Student: The target is a MarR family winged helix-turn-helix transcriptional regulator from Eubacteriales: MDNNLTVSQAYVIDFICMEGKEKDIFQKDLEKEFDLKRSSVSLMLNNMEKSGLIQRVPVAEDARLKKIILTEKAIMLNKSISNAINSIENKLSENITLEEINVFYKVLDKIRNNLE

The starting nanobody, numbered sequentially along its chain, is: EVQLQESGGGLVQAGGSLRLSCAASGSLRGFLLLGWYRQAPGKQREVVAVILSGGKTKYVDSVKGRFTISRDNAKNTVYLQMNSLKPEDTAVYYCNVRYRNDLFRNEWGKGTLVTVSS

Folding the sequences together gives this model.
Amino acid sequence: MDNNLTVSQAYVIDFICMEGKEKDIFQKDLEKEFDLKRSSVSLMLNNMEKSGLIQRVPVAEDARLKKIILTEKAIMLNKSISNAINSIENKLSENITLEEINVFYKVLDKIRNNLE
Amino acid sequence: EVQLQESGGGLVQAGGSLRLSCAASGSLRGFLLLGWYRQAPGKQREVVAVILSGGKTKYVDSVKGRFTISRDNAKNTVYLQMNSLKPEDTAVYYCNVRYRNDLFRNEWGKGTLVTVSS
Repeated sequence: MDNNLTVSQAYVIDFICMEGKEKDIFQKDLEKEFDLKRSSVSLMLNNMEKSGLIQRVPVAEDARLKKIILTEKAIMLNKSISNAINSIENKLSENITLEEINVFYKVLDKIRNNLE
Repeated sequence: EVQLQESGGGLVQAGGSLRLSCAASGSLRGFLLLGWYRQAPGKQREVVAVILSGGKTKYVDSVKGRFTISRDNAKNTVYLQMNSLKPEDTAVYYCNVRYRNDLFRNEWGKGTLVTVSS
């Protein structure tokens, strides 16, 4: 993978592209969305910035807050990123029938109910 | 917490069509599975159709070729296009979301009634 793009980075770019239409995106949003520790997200963002995929920009009202924006490089990769994400996620259900999925979730729901 | 609201149900004659919508109050990013389920009077809720995070769709045999599940990512909405409706399709239709980051987490809508008259 010599395109400077990991699977995690692809998911982050996709998230910023979609959610960034509605609001400014901050590191906390990535921590919440991906259920990751602050230090893990910090490292990933540093690597993405070094790779030219994001910029972190102070907000006008509070320079301590830095919003995350996609660079033109990341935006131009968006279609390839979407295709790669879809391919990975389709593999999750490979050779699994709808009946098997339904049973799986019924069992999970029963386990959840037993634990409550 | 995401809240789901179904709409588009109603009374339709056999052979007719309806399009159900399920609007989410927030982002559905992180979903693993979005699904339509139905519950006829006196029966257990059954799966009808699902769309997986990669876009792959799966259907129960009784609706294949007649129903189509789809989503609009920008609107956080999932749809069920129901064609060639039969009286057996009469049920309350529910949408449901499951997440990859927490397999126990799911949200259900409140349902929308579909009645198919003969």

All structures and binding effects here are computed predictions, not measurements.

Would changing the binder's leucine 52 to phenylalanine be a step backward?

Tutor: No, the prediction is more like standing still. This CDR2 side chain becomes larger and aromatic, but neither version docks convincingly. The starting nanobody remains the reference, meaning the best design so far, on which each new one is built.

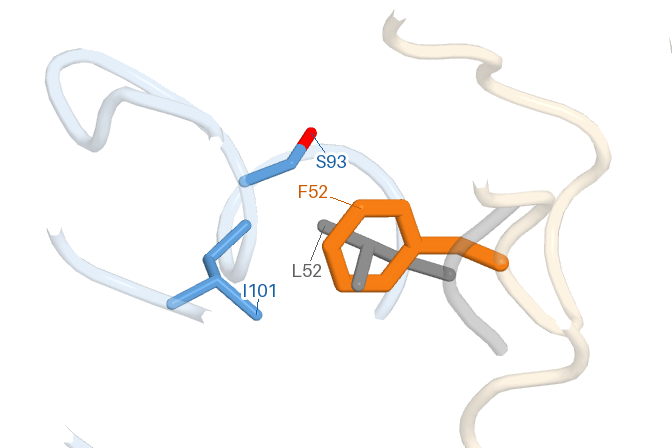
Leucine 52 to phenylalanine, with the old side chain gray, the new one orange, and target Ser93 and Ile101 blue. Throughout, dashed lines are the polar contacts of just the one model drawn; the text goes by what most predictions agree on, which may be fewer bonds.

Student: Should leucine 33 to serine with phenylalanine 104 to tyrosine be considered a gain-of-binding design?

Tutor: No, the predicted effect is neutral. CDR1 and CDR3 each gain a hydroxyl group, but the binder's placement stays uncertain, and neither replacement is kept.

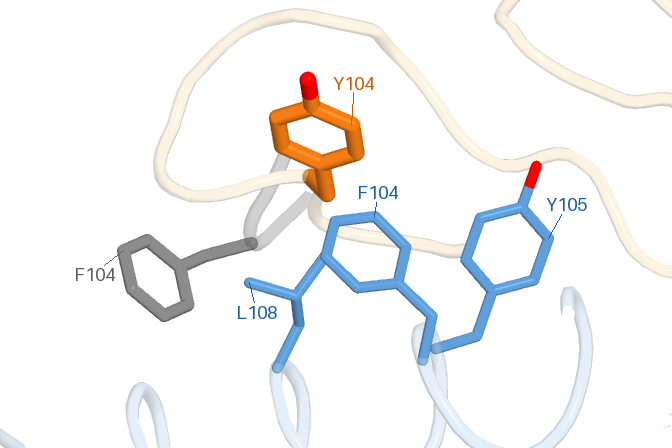
Phenylalanine 104 to tyrosine, the old binder overlaid on the new pose, with target Phe104, Tyr105 and Leu108.

Student: Which direction does binding move with tyrosine 59 to threonine?

Tutor: It is predicted to stay about flat. Trading this CDR2 ring for a small polar side chain yields no reliable pose, so the reference stands.

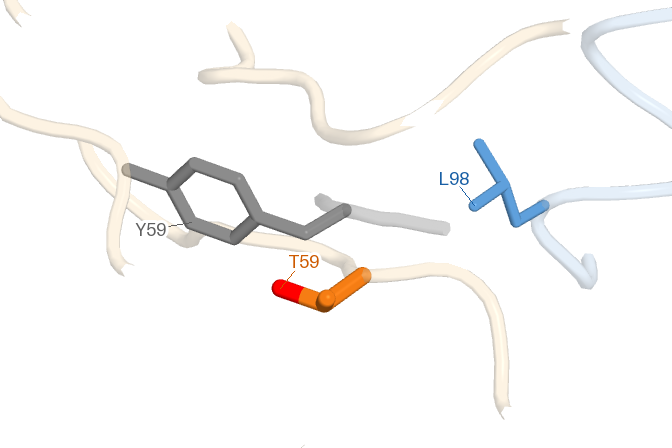
Tyrosine 59 to threonine, with target Leu98.

Student: Could leucine 103 to valine with phenylalanine 104 to tryptophan cost the binder some grip?

Tutor: No, the modelled grip stays much as before. One hydrophobic CDR3 side chain shrinks and its neighbour grows, without settling where the binder sits. Both replacements are dropped.

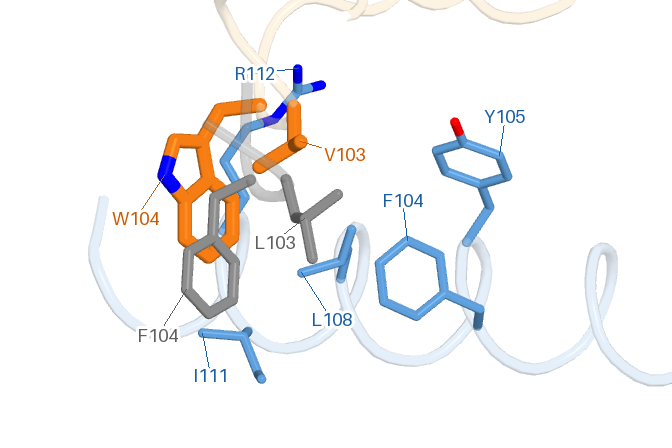
Leucine 103 to valine and phenylalanine 104 to tryptophan, with target Phe104, Tyr105, Leu108, Ile111 and Arg112.

Student: Choose one label for serine 27 to alanine with glycine 54 to asparagine: beneficial, detrimental, or neutral.

Tutor: Neutral, by prediction. CDR1 loses a hydroxyl and CDR2 gains an amide, but there are no dependable contacts to interpret. The reference is unchanged.

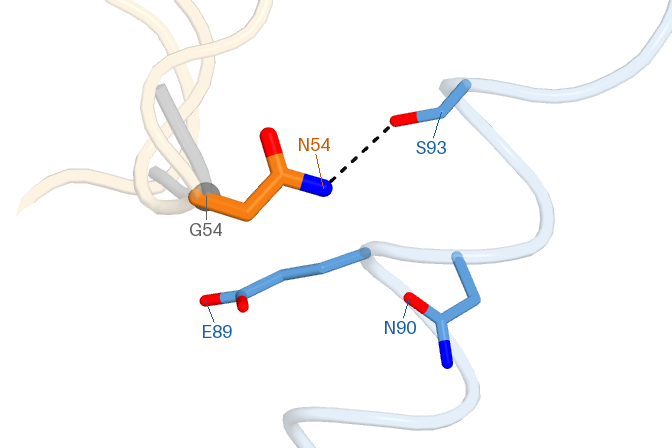
Glycine 54 to asparagine, the old binder overlaid on the new pose, with target Glu89, Asn90 and Ser93.

Student: Summarise the binding consequence of leucine 103 to arginine.

Tutor: Essentially unaltered predicted binding. A positive charge at this CDR3 position leaves the docking unresolved, so leucine stays.

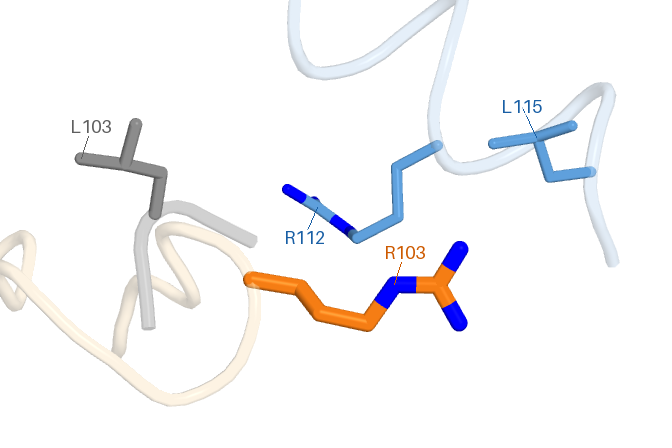
Leucine 103 to arginine, the old binder overlaid on the new pose, with target Arg112 and Leu115.

Student: Would lysine 56 to tyrosine with arginine 98 to glutamate be a step backward?

Tutor: Yes, predicted binding worsens. CDR2 loses a positive charge and CDR3 has one reversed. Without a trustworthy pose, contacts cannot explain the loss, and neither replacement can be blamed alone. Both are discarded.

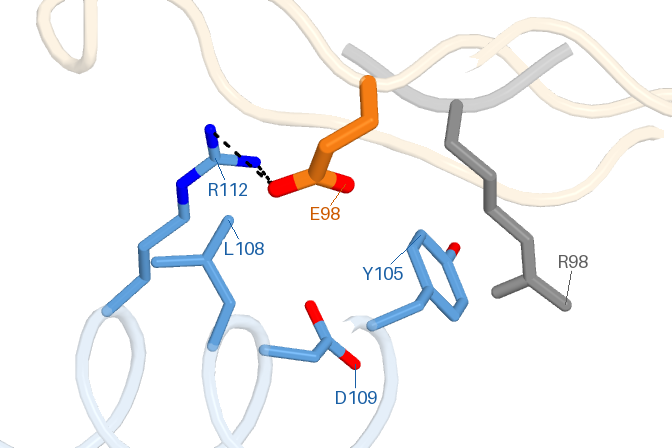
Arginine 98 to glutamate, with target Tyr105, Leu108, Asp109 and Arg112.

Student: Should glycine 55 to serine with lysine 56 to aspartate count as a gain?

Tutor: No, computed binding is about the same. CDR2 becomes more negative, the binder still has no clear placement, and the reference holds.

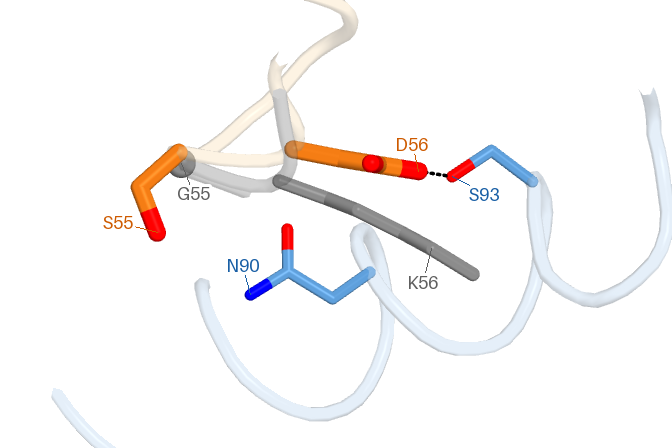
Glycine 55 to serine and lysine 56 to aspartate, with target Asn90 and Ser93.

Student: Which way does binding move with leucine 33 to alanine?

Tutor: Hardly anywhere, in the prediction. Trimming this CDR1 side chain to a methyl group leaves the pose in doubt, so leucine is retained.

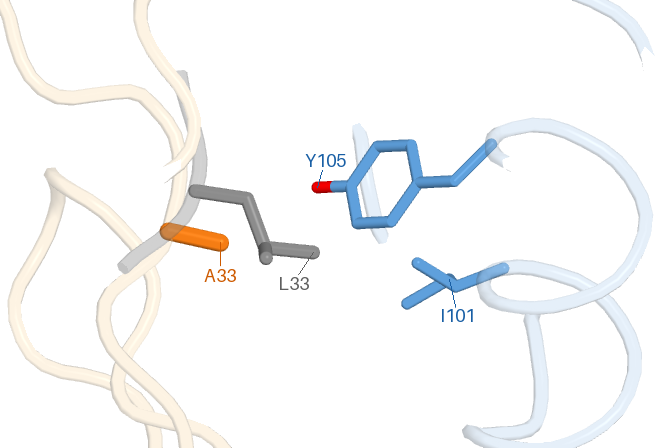
Leucine 33 to alanine, with target Ile101 and Tyr105.

Student: Could arginine 29 to tryptophan cost the binder some of its grip?

Tutor: No, the predicted grip tightens greatly, and the binder now adopts a well-defined pose. Trp29 in CDR1 nestles against target Tyr11, Phe15, Met18, Glu33 and Phe34, and hydrogen-bonds to target Asp14.

That largely aromatic, hydrophobic patch probably suits a broad indole ring better than a flexible, charged arginine, while the ring's NH can still serve a polar partner. This design becomes the reference.

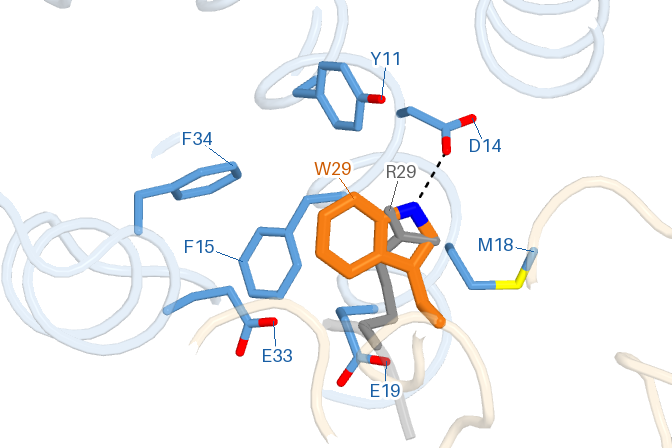
Arginine 29 to tryptophan, with target Tyr11, Asp14, Phe15, Met18, Glu19, Glu33 and Phe34.

Student: Is serine 53 to arginine with aspartate 102 to serine beneficial, detrimental, or neutral?

Tutor: Beneficial, as modelled. In CDR2, Ser53 hydrogen-bonds to target Glu89. The longer Arg53 forms a salt bridge with target Asp14, lies against Ile85 and Glu89, and hydrogen-bonds to Asn86. Binder Arg100 also gains contact with target Tyr11.

Position 102 in CDR3 makes no consistent target contact before or after. Arginine's fit to this acidic region is thus the likelier cause, though the pairing prevents a firm attribution. Both replacements enter the reference.

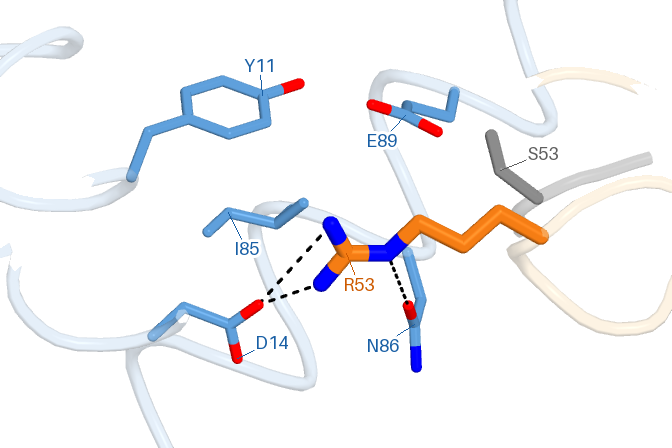
Serine 53 to arginine, with target Tyr11, Asp14, Ile85, Asn86 and Glu89.

Student: Summarise what glycine 54 to serine does to binding.

Tutor: It enhances predicted binding. Gly54 in CDR2 hydrogen-bonds to target Asn90 through its backbone. Serine also bonds to Asn90 and adds packing against target Asn86. Elsewhere, binder Leu52 now meets target Asn90 and binder Val60 meets target Leu98, although Arg53 stops resting against target Glu89.

A small polar side chain seems to fill space that glycine leaves empty beside these asparagines. This design is the new reference.

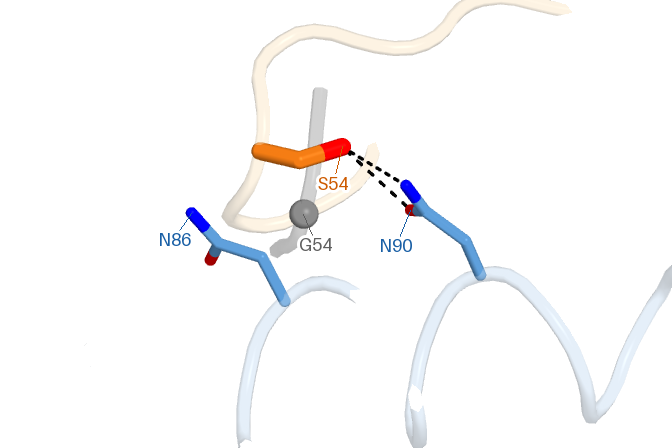
Glycine 54 to serine, with target Asn86 and Asn90.

Student: Would leucine 103 to phenylalanine with phenylalanine 104 to isoleucine be a step backward?

Tutor: Yes, modelled binding worsens. In CDR3, Leu103 touches the target's Phe104 and Leu108, whereas Phe103 keeps only Leu108. The binder's own Phe104 lies against target Leu108, Ile111 and Arg112, and its backbone hydrogen-bonds to Arg112. Ile104 retains only the packing with Arg112.

Binder Leu52 also loses target Asn90, and moving binder Arg98 away from the similarly charged target Arg112 evidently does not compensate. Thinner hydrophobic packing is a plausible cause, but the two replacements cannot be separated. Neither is kept.

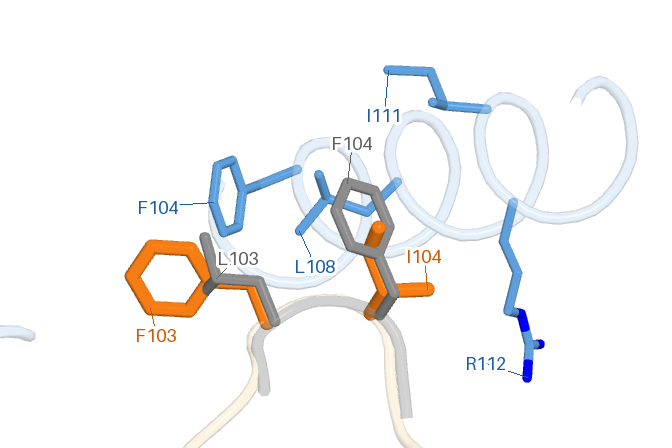
Leucine 103 to phenylalanine and phenylalanine 104 to isoleucine, with target Phe104, Leu108, Ile111 and Arg112.

Student: Should asparagine 101 to tyrosine be considered a gain-of-binding replacement?

Tutor: No, it is predicted to lose binding. Asn101 in CDR3 hydrogen-bonds to the backbone of target Glu33. Tyrosine instead presses against target Tyr11 and Phe34, and binder Arg53 gains a hydrogen bond to the backbone of target Ser82.

However, binder Trp29 loses its packing with target Tyr11 and Phe15 and its bond to Asp14. The new ring appears to compete for the patch that tryptophan already occupies. The reference keeps asparagine.

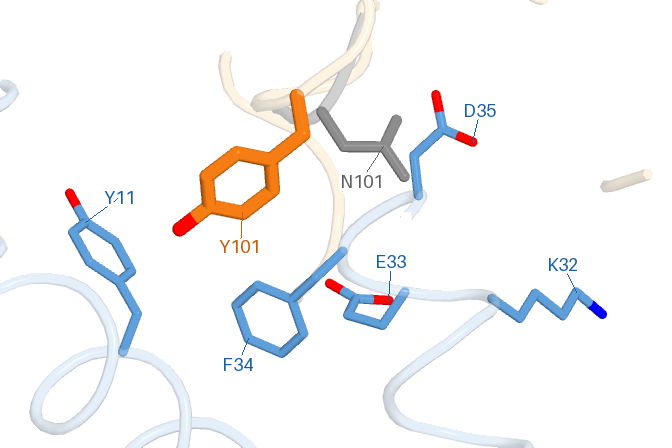
Asparagine 101 to tyrosine, with target Tyr11, Lys32, Glu33, Phe34 and Asp35.

Student: Which direction does binding move with leucine 103 to proline?

Tutor: Predicted binding stays roughly level. Leucine rests against target Phe104 and Leu108, while proline only grazes Tyr105 and Leu108. The lighter contact has no clear cost, suggesting that this CDR3 side chain contributes little. The reference stays as it is.

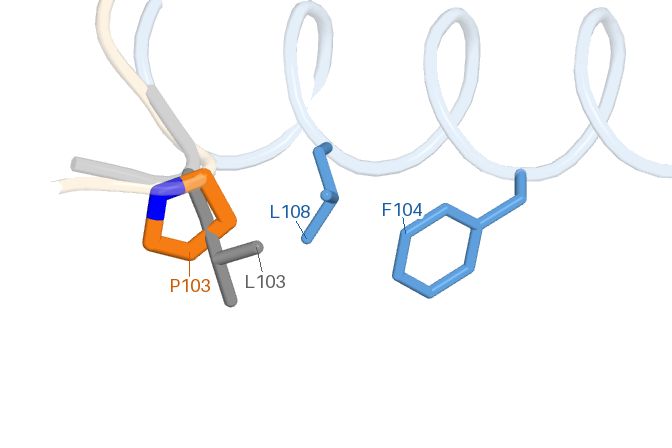
Leucine 103 to proline, with target Phe104 and Leu108.

Student: Could serine 27 to lysine with serine 54 to glutamate cost the binder some grip?

Tutor: Yes, the predicted grip loosens sharply, and the binder no longer docks reliably. In the reference, Ser27 in CDR1 hydrogen-bonds to target Glu19, while Ser54 in CDR2 fits against target Asn86 and bonds to Asn90.

Long, charged side chains may crowd these sites, and glutamate could be repelled by target Glu89. Either replacement or both may be responsible, and neither is carried forward.

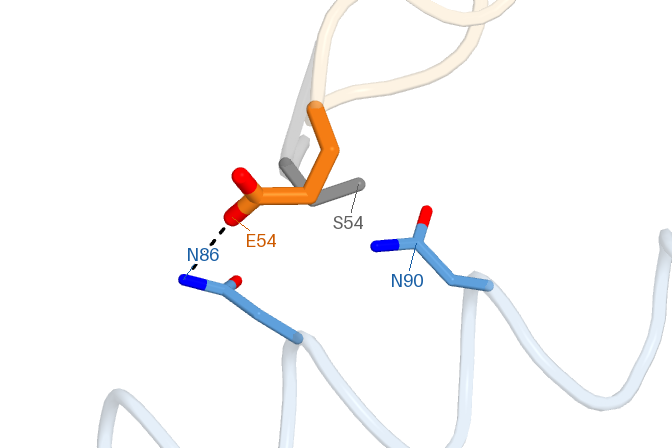
Serine 54 to glutamate, with target Asn86 and Asn90.

Student: Which design is best overall?

Tutor: The one combining arginine 29 to tryptophan, serine 53 to arginine, glycine 54 to serine and aspartate 102 to serine. It has a confidently modelled interface and is predicted to bind far better than the start.

Its sequence is: EVQLQESGGGLVQAGGSLRLSCAASGSLWGFLLLGWYRQAPGKQREVVAVILRSGKTKYVDSVKGRFTISRDNAKNTVYLQMNSLKPEDTAVYYCNVRYRNSLFRNEWGKGTLVTVSS

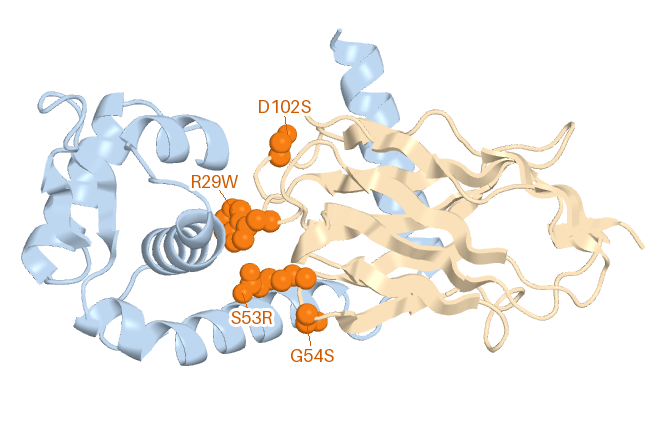
The final complex, with the target pale blue, the binder pale orange, and side chains that differ from the start as orange spheres.

Student: What does this target want from a binder?

Tutor: Above all, the predictions favor tryptophan at binder position 29, against the patch around target Tyr11, Phe15 and Phe34. They also favor a small polar serine at 54, beside target Asn86 and Asn90. Positive side chains appear to suit the target's acidic residues: binder Arg53, Arg98 and Arg100 pair with target Asp14, Asp109 and Glu89, respectively, though no design isolates their contributions.

Hydrophobic contacts extend the modelled interface. Binder Phe104 covers target Leu108 and Ile111, binder Leu33 meets target Tyr105, and binder Val47, Val50 and Val60 gather around target Leu98. Binder Ser27, Lys58 and Asn101 add hydrogen bonds, while position 103 tolerates proline. Replacements that look neutral before a pose emerges say little about what this interface tolerates.

The predictions disfavor a bulky ring at 101 that disturbs Trp29, phenylalanine at 103 paired with isoleucine at 104, tyrosine at 56 paired with glutamate at 98, and especially lysine at 27 paired with glutamate at 54.